# Mutating a minibinder against rubrerythrin

The binder covered a mostly helical surface of rubrerythrin from a Latescibacteria bacterium, where leucine, isoleucine, methionine and aromatic side chains lay among polar residues and lysines. All structures and binding outcomes described here were predicted by computation, and none was measured in an assay.

Target sequence: MPINFSADEVFEMGMDIERNGEAYYRKAAELSKDAKIKSVFADLMQQEGIHYGIFKSLRDKLPPRATLPTVADPDSEEYLYLDALVKSRLFTNVREAEAVAAKVGSAEEALRAALVFEKDTVLFFQTMKSMTDERLGKSEIDRLIEEEYRHIVRISNLIKELGG

Starting binder, 70 residues: RKMTLEELLEYPPFQELKDELKAILDGDDEDLPKRLEKAFDRFKEAMKKNSDLAKYVPQAFFYIFRFIAQ

This is the structural model for those sequences.
């Protein structure tokens, strides 16, 4: 049987992305020695937690038929592609997100790692939006994209302040 | 005739999308979400002009992300 790609599965991936991002920022905040940078990571951590709740609410509001494929995926190619992306780029799980945060040797390295995954997150949400029916939360995905973009701007400005 | 994934990779608008998205992500962050959206929209319109290709739009978007995010 082909694996079907549904709005339920897409929103679950969004929840995973936000949970892993929250774990990254939590660990980065714990390890930060600069009070300003620590505060920024703690704030970003909290915002990722809020975004997790938004995706959960979207998923919980899906009608039963939204578990049916919204895009034909007879060879499961789109699902396998998203799964590989999440596993290779957007942190596979909480433990890997924490490990990346623990490996950075400086505030700048922590910010640059965050910038990479935030940009990948925006690209993923744009892809999700492109596949989402107007009735299935496109405006909420737009809001999430704007909020993740504000993270990119904030992180970029901090990197510039560090002389990078 | 059904277009293969390899044929999609050689389709000029797909290559243009790939190059454009990489430039957007590697460059200045000004209006990044809107610039990404416009790139996706241009590609979708190119694919829709050929009805045989329209069904590959979702695969193309996800496949191109892999090349860019590597």
């Amino acid at each position: 049987m082909p694996i079907n790609f549904s709005a339920d599965e897409v929103f679950e991936m969004g929840m995973d992305i936000e949970r892993n991002g929250e774990a990254y920022y939590r660990k980065a905040a714990e390890l930060s020695k600069d009070a300003k940078i620590k505060s920024v990571f703690a704030d970003l951590m909290q915002q990722e937690g809020i975004h997790y709740g938004i995706f959960k609410s979207l998923r919980d509001k899906l009608p039963p038929r939204a578990t049916l494929p919204t895009v034909a995926d007879p060879d499961s190619e789109e699902y396998l592609y998203l799964d590989a992306l999440v596993k290779s780029r957007l942190f596979t799980n909480v433990r890997e997100a924490e490990a990346v945060a623990a490996k950075v040797g400086s505030a700048e390295e922590a910010l640059r790692a965050a910038l990479v995954f935030e940009k990948d997150t925006v690209l993923f949400f744009q892809t999700m939006k492109s596949m989402t029916d107007e009735r299935l939360g496109k405006s909420e995905i737009d809001r999430l994209i704007e909020e993740e973009y504000r993270h990119i701007v904030r992180i970029s400005n901090l990197i510039k302040e560090l002389g990078g | 005739r059904k277009m293969t994934l390899e044929e999609l990779l050689e389709y000029p608008p797909f290559q243009e999308l790939k190059d454009e998205l990489k430039a957007i992500l590697d460059g200045d962050d000004e209006d990044l979400p809107k610039r990404l959206e416009k790139a996706f929209d241009r590609f979708k319109e190119a694919m829709k002009k050929n009805s045989d290709l329209a069904k590959y739009v979702p695969q193309a978007f996800f496949y191109i992300f892999r090349f860019i995010a590597q």

In the starting model, the loop before binder helix 3 lay against target K119, Y149, I152 and S156. Helix 3 crossed target L123, Q126 and K129, and helix 4 reached target Y81, L85 and M131. Each variant was made from and compared with the reference, meaning the best design up to that point. All mutations were in the binder.

1. For E30->K, L32->R and L36->K together, the predicted binding verdict was strongly unfavorable. In the reference, binder L32 rested on target Y149 and binder L36 on target L123 and Q126, while E30 only grazed the target. The variant could not be placed reliably. Putting charges where two leucines had met the target was a plausible cause, though no mutation was tested alone.

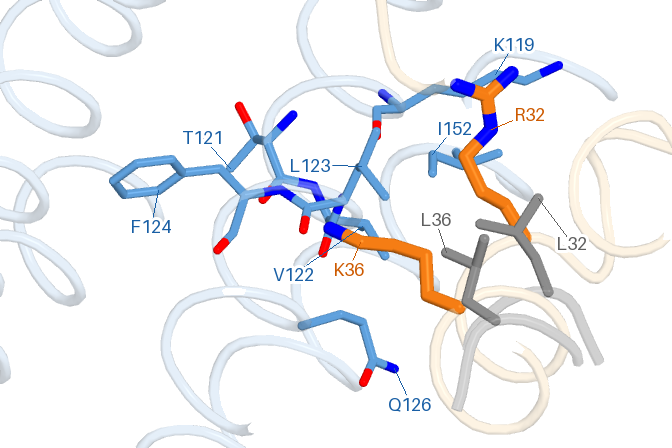
L36->K and L32->R overlaid on the reference pose near target K119, L123 and Q126, with old side chains in gray, new ones in orange and target residues in blue. Throughout, dashed lines are the polar contacts of just the one model drawn; some don't hold up in repeat predictions, and the text doesn't count them.

2. The next variant combined L5->Y, D29->R and Y63->M, and it was modelled as a far looser binder than the reference. Binder D29 had formed a salt bridge with target K119, and binder Y63 had leaned on target Y81. Binder L5 had no consistent contact. No dependable pose emerged, so repulsion between the new arginine and the target lysine remained only one possible explanation.

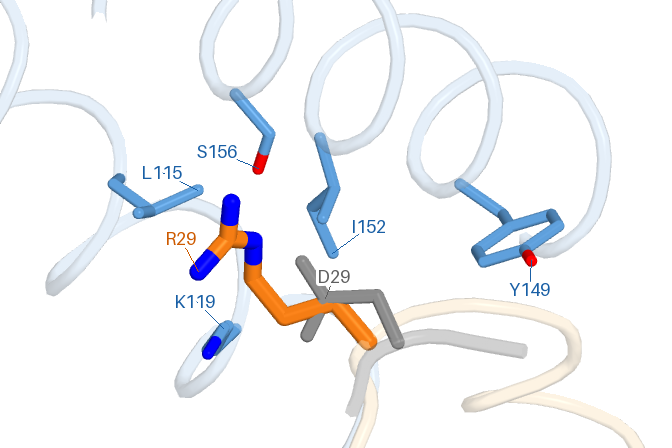
D29->R overlaid on the reference pose beside target K119, Y149, I152 and S156.

3. Computationally, the binder carrying L32->P, E37->F and F62->M bound much less favorably than the reference. Its position on the target was uncertain. The mutations removed a leucine from target Y149, a salt-bridge partner from target K129 and an aromatic ring from among target F5, Y81, T127 and M131. Proline may also have altered the start of binder helix 3.

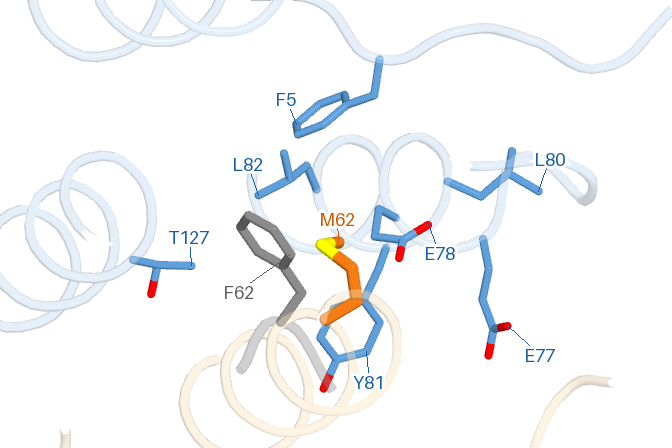
F62->M overlaid on the reference pose among target F5, Y81 and T127.

4. With L5->V, E37->K and A69->L, predicted binding deteriorated sharply, and no convincing complex was found. Binder L5 had lacked a steady contact, and binder A69 had only brushed target R89. The likeliest suspect was E37->K, which turned the acidic partner of target K129 into a like charge, but its effect was not isolated.

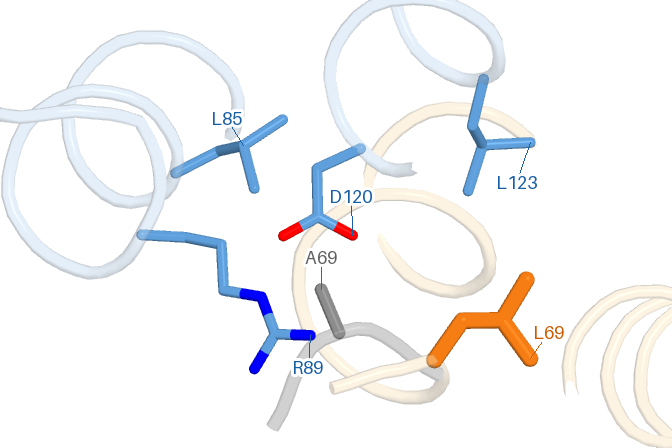
A69->L overlaid on the reference pose near target L85, R89, D120 and L123.

5. D29->I was a gain for predicted binding. This binder loop residue gave up its salt bridge with target K119 and its hydrogen bond to target S156. It kept the backbone hydrogen bond to target Y149 and the contact with I152, and now reached V153 as well. Covering those aliphatic side chains was apparently worth more than polar interactions that must compete with water. The variant became the reference.

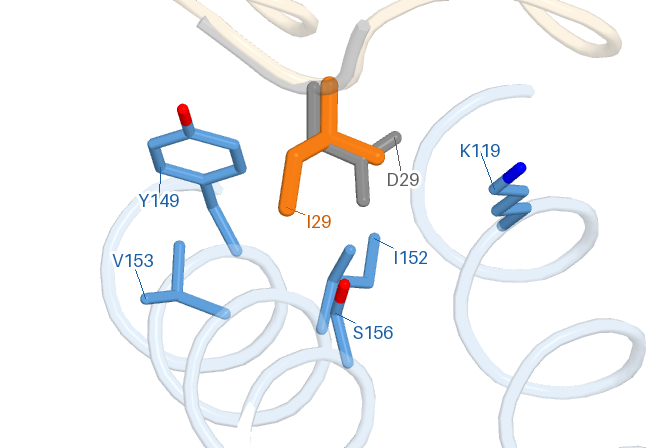
D29->I with target K119, Y149, I152, V153 and S156.

6. When K2->R, F61->L and F65->H were introduced into the reference, modelled binding improved greatly. In helix 4, binder H65 kept the phenylalanine's contacts with target L85 and L123, left F124 and hydrogen-bonded to T127. A ring with polar nitrogens seemed well suited to a threonine bordered by leucines. Binder F61 had pressed on target T127 and S130, whereas L61 only skimmed the surface, and binder position 2 lost a salt bridge with target E77. The binder shifted, bringing its L25 onto target L123 and its F40 onto target T127 and S130, while its F62 left target F5. No single mutation could be credited, and all three were carried into the new reference.

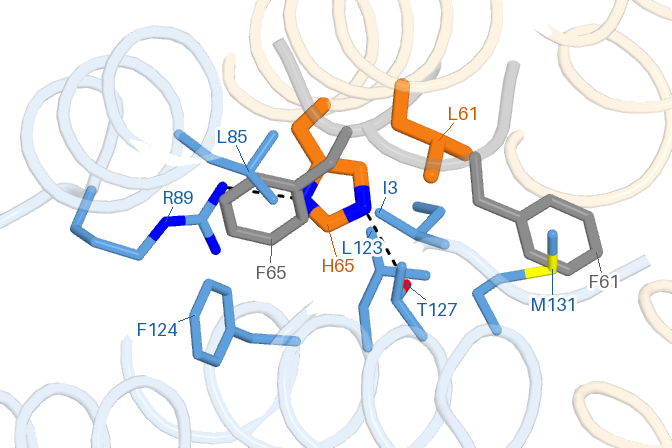
F65->H and F61->L with target L85, L123, F124, T127 and M131.

7. For I29->G, D52->N and P58->F, the computed verdict was heavily unfavorable, with no trustworthy pose. Glycine removed the side chain that had covered target I152 and V153, and probably loosened the loop. Binder P58 had sat against target Y81, where phenylalanine may have been too bulky. Binder D52 had made no lasting contact.

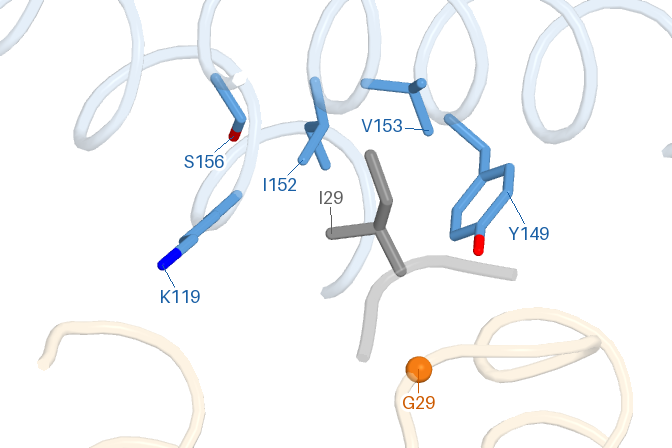
I29->G beside target Y149, I152 and V153.

8. L32->M was evaluated alone, and the result was predicted to be a much looser binder than the reference. The methionine still lay on target Y149 and also reached K119. However, the binder moved, its L21 losing target L123 and its F40 losing target T127 and S130. This suggested that the branched leucine helped seat helix 3 in a way the longer, more flexible chain did not.

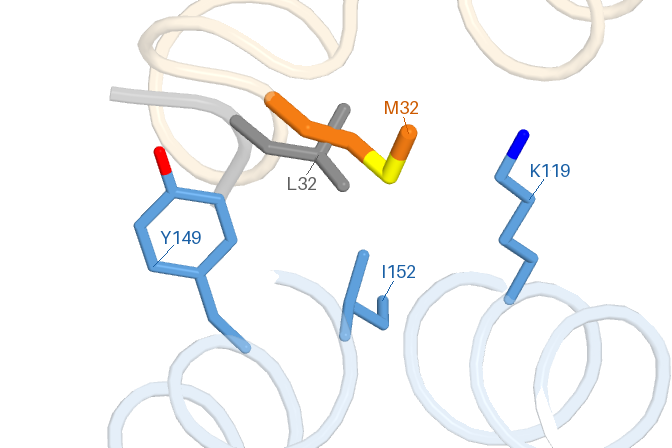
L32->M with target K119, Y149 and I152.

9. In the computation, the binder carrying N50->Q bound far less favorably than the reference. Neither amide made a steady target contact from this loop. Elsewhere, binder F40 and F43 lost target M131, and binder K44 lost its hydrogen bond to the backbone of target S130, although binder P33 gained a backbone hydrogen bond to target Q126. The contacts did not explain how one added methylene caused these changes.

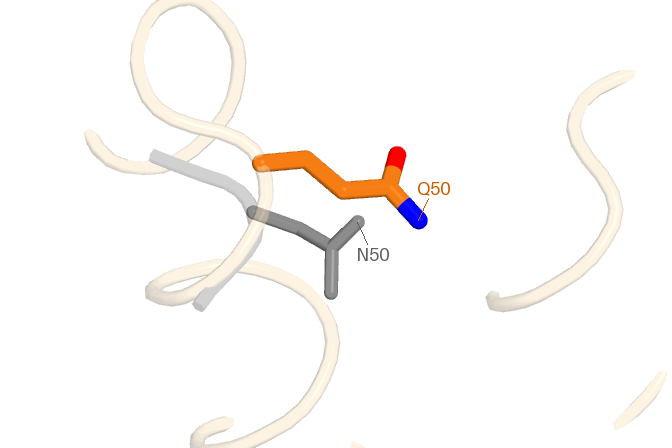
N50->Q, with no target residue close enough to be drawn.

10. With D31->N, F62->K and H65->F, expected binding fell well below that of the reference. Binder N31 kept the backbone hydrogen bond to target Y149, and binder K62 still touched target A84, now placing a charged residue by a nonpolar one. Binder F65 met target L85, L123 and T127 as histidine had, but could not hydrogen-bond to T127. Binder L25, K44 and M47 lost their contacts with target L123, M131 and M1, respectively. The blame could not be divided among the mutations.

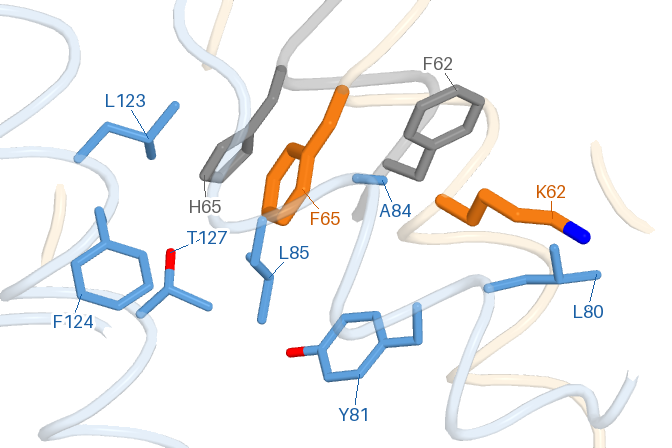
H65->F and F62->K with target A84, L85, L123 and T127.

11. The combination of I29->D, L61->I and H65->F was a large loss for predicted binding. Binder D29 recovered its polar links to target K119 and S156 but no longer covered V153. Binder I61 settled on target T127, while binder F65 lost target L85 and T127 and met F124. In the shifted pose, binder F40 and F43 left target M131. Restoring a salt bridge evidently did not offset the other changes.

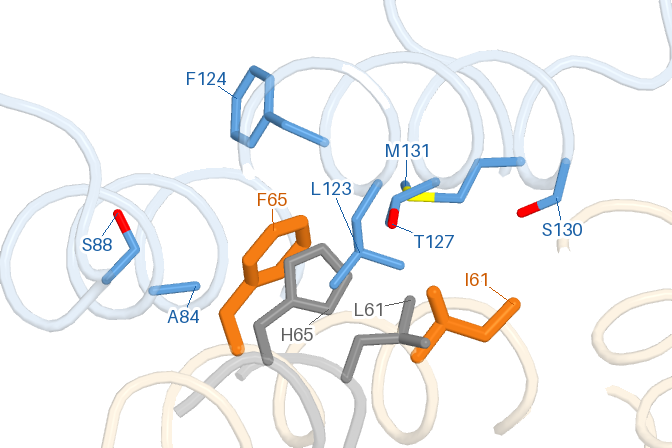
H65->F and L61->I with target L123, F124, T127 and M131.

12. When D31->N alone was introduced, modelled binding was greatly weakened. The backbone hydrogen bond to target Y149 survived, so the local contact offered no explanation. The pose shifted: binder L25 and P33 gained contacts with target K119 and Q126, but binder F40 lost target S130 and M131, and binder F43 also lost M131. The aspartate's charge may have stabilized the start of helix 3. This mutation could also have accounted for the loss in variant 10.

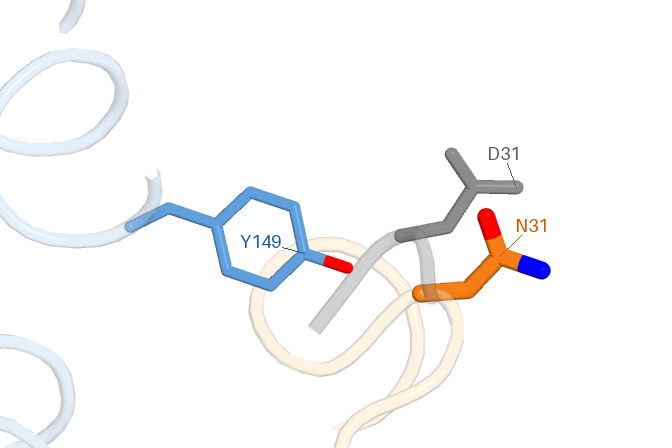
D31->N beside target Y149.

13. For D26->N, I29->V and L32->M, the predicted verdict was again strongly unfavorable. Binder position 26 had no stable contact before or after. The shorter binder V29 held target Y149 and I152 but missed V153, and binder M32 once more reached target K119. The binder slid, its L25 losing target L123 and its F40 losing target S130 and M131. Since L32->M had been damaging alone, little could be concluded about the other two.

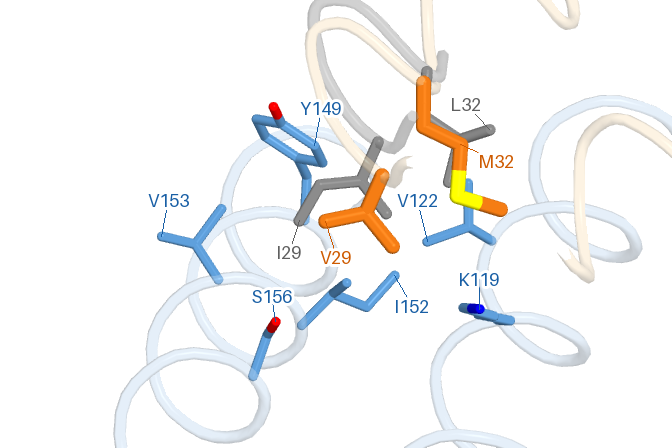
I29->V and L32->M with target K119, Y149, I152 and V153.

14. I29->T, F43->L and H65->Q were evaluated together, giving a far looser binder in the model. The variant adopted a different pose. Binder T29 only grazed target I152 and S156, and binder L43 lacked the phenylalanine's contact with target M131. Binder Q65 hydrogen-bonded to target S88 and D120 instead of lying against L85, L123 and T127. The new polar bonds apparently could not replace the packing lost at all three positions.

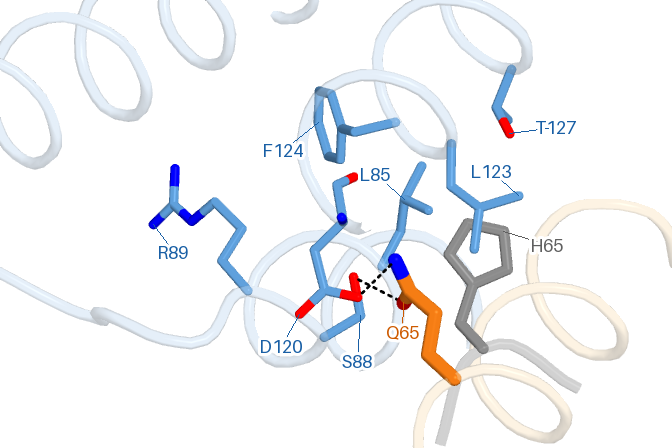
H65->Q with target L85, S88, D120, L123 and T127.

15. Computationally, the binder carrying M47->T compared very unfavorably with the reference. From helix 3, binder M47 had reached target M1, which the short threonine did not. The pose shifted, and new contacts from binder P33 and Y63 came with the loss of binder L25 on target L123 and binder F40 on target S130 and M131. Both the shorter reach and threonine's weaker preference for helices may have mattered.

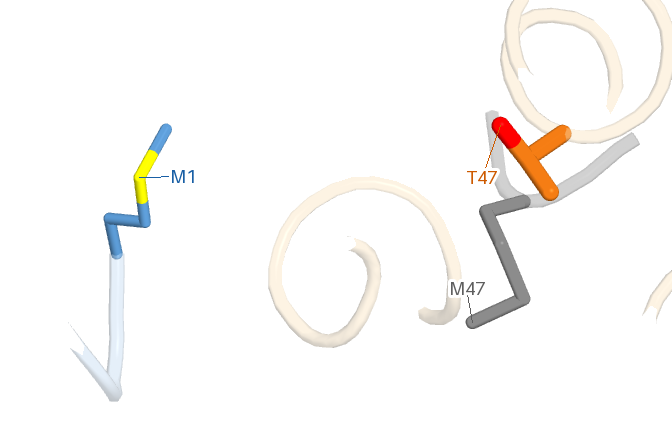
M47->T beside target M1.

16. With A54->F, predicted binding held about steady, and the reference was kept. This helix 4 residue exchanged a contact with target M1 for one with target P2. There seemed to be room for a large ring beside the target's N-terminal loop, but little to gain from it.

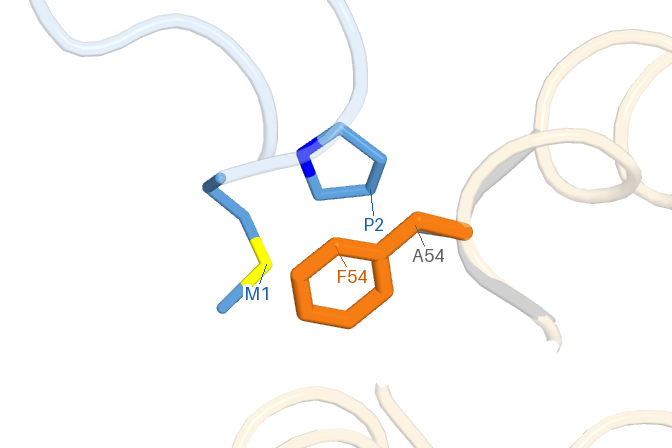
A54->F with target M1 and P2.

17. L32->W was a large loss for computed binding. The tryptophan spread from target Y149 onto I145 and E146, and binder L25 and H65 found new contacts as the pose shifted. However, the backbone hydrogen bonds from binder L25 to target K119 and from binder D31 to target Y149 disappeared, and binder I29 left target I152. The bulky indole probably displaced the neighboring binder loop.

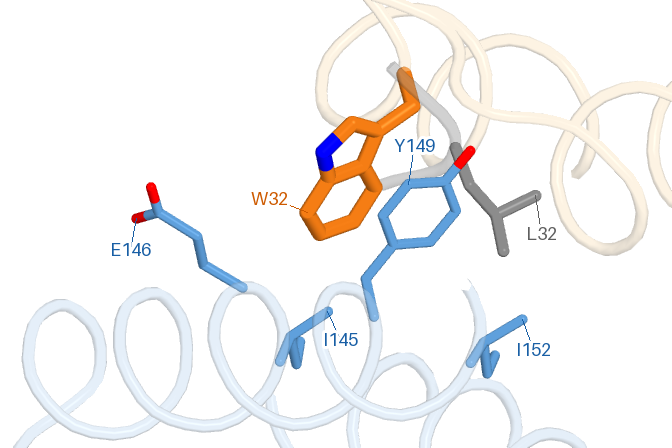
L32->W with target I145, E146, Y149 and I152.

18. When F40->Q was introduced into the reference, predicted binding was severely weakened, and the binder could no longer be positioned with confidence. Binder F40 had spanned target L123, Q126, T127, S130 and M131 at the center of the site. A flexible, polar glutamine presumably could not replace the broad nonpolar face of the ring.

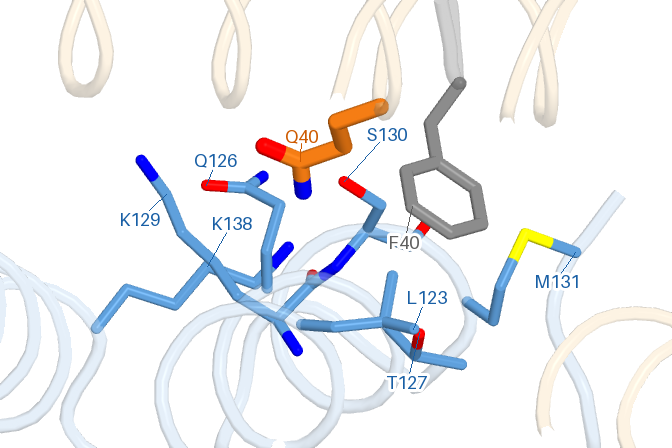
F40->Q overlaid on the reference pose against target L123, Q126, T127, S130 and M131.

The best design overall was variant 6, which carried K2->R, D29->I, F61->L and F65->H. It was predicted to bind far better than the starting design, and its interface was modelled with confidence.

Final binder: RRMTLEELLEYPPFQELKDELKAILDGDIEDLPKRLEKAFDRFKEAMKKNSDLAKYVPQALFYIHRFIAQ

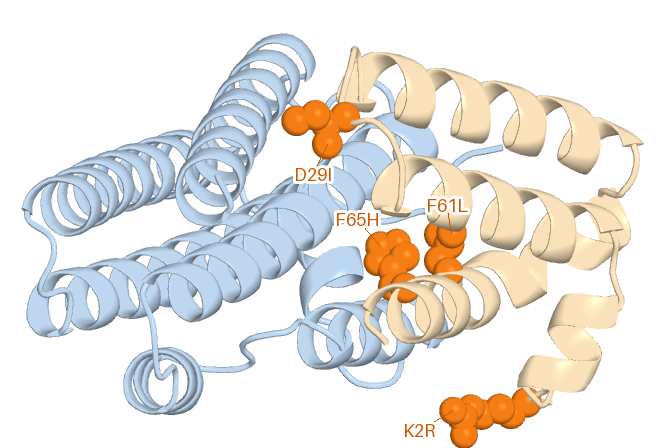
The whole final complex, with the target in pale blue, the binder in pale orange and the side chains that differ from the start as orange spheres.

The predictions favored a binder that laid nonpolar side chains along the target helix running from K119 to M131. An aromatic ring at binder position 40 occupied the center, flanked by binder L21, L25, L36 and F43, while the acidic binder E37 paired with target K129. Near target Y149, I152 and V153, the preferred binder residues were isoleucine at 29, aspartate at 31 and leucine at 32. At the other end, the long methionine at binder 47 was favored over threonine beside target M1. Histidine at binder 65 combined packing with a hydrogen bond to target T127, although its benefit was seen only together with R2 and L61.

The predictions disfavored a longer or bulkier side chain at binder 32, a polar one at 40 and, in combined mutations, positive charges facing the target's lysines or nonpolar patches. Even the conservative D31->N and N50->Q were costly. New contacts did not pay when the binder also lost its hold on target S130 or M131, or its backbone hydrogen bonds to target K119 and Y149.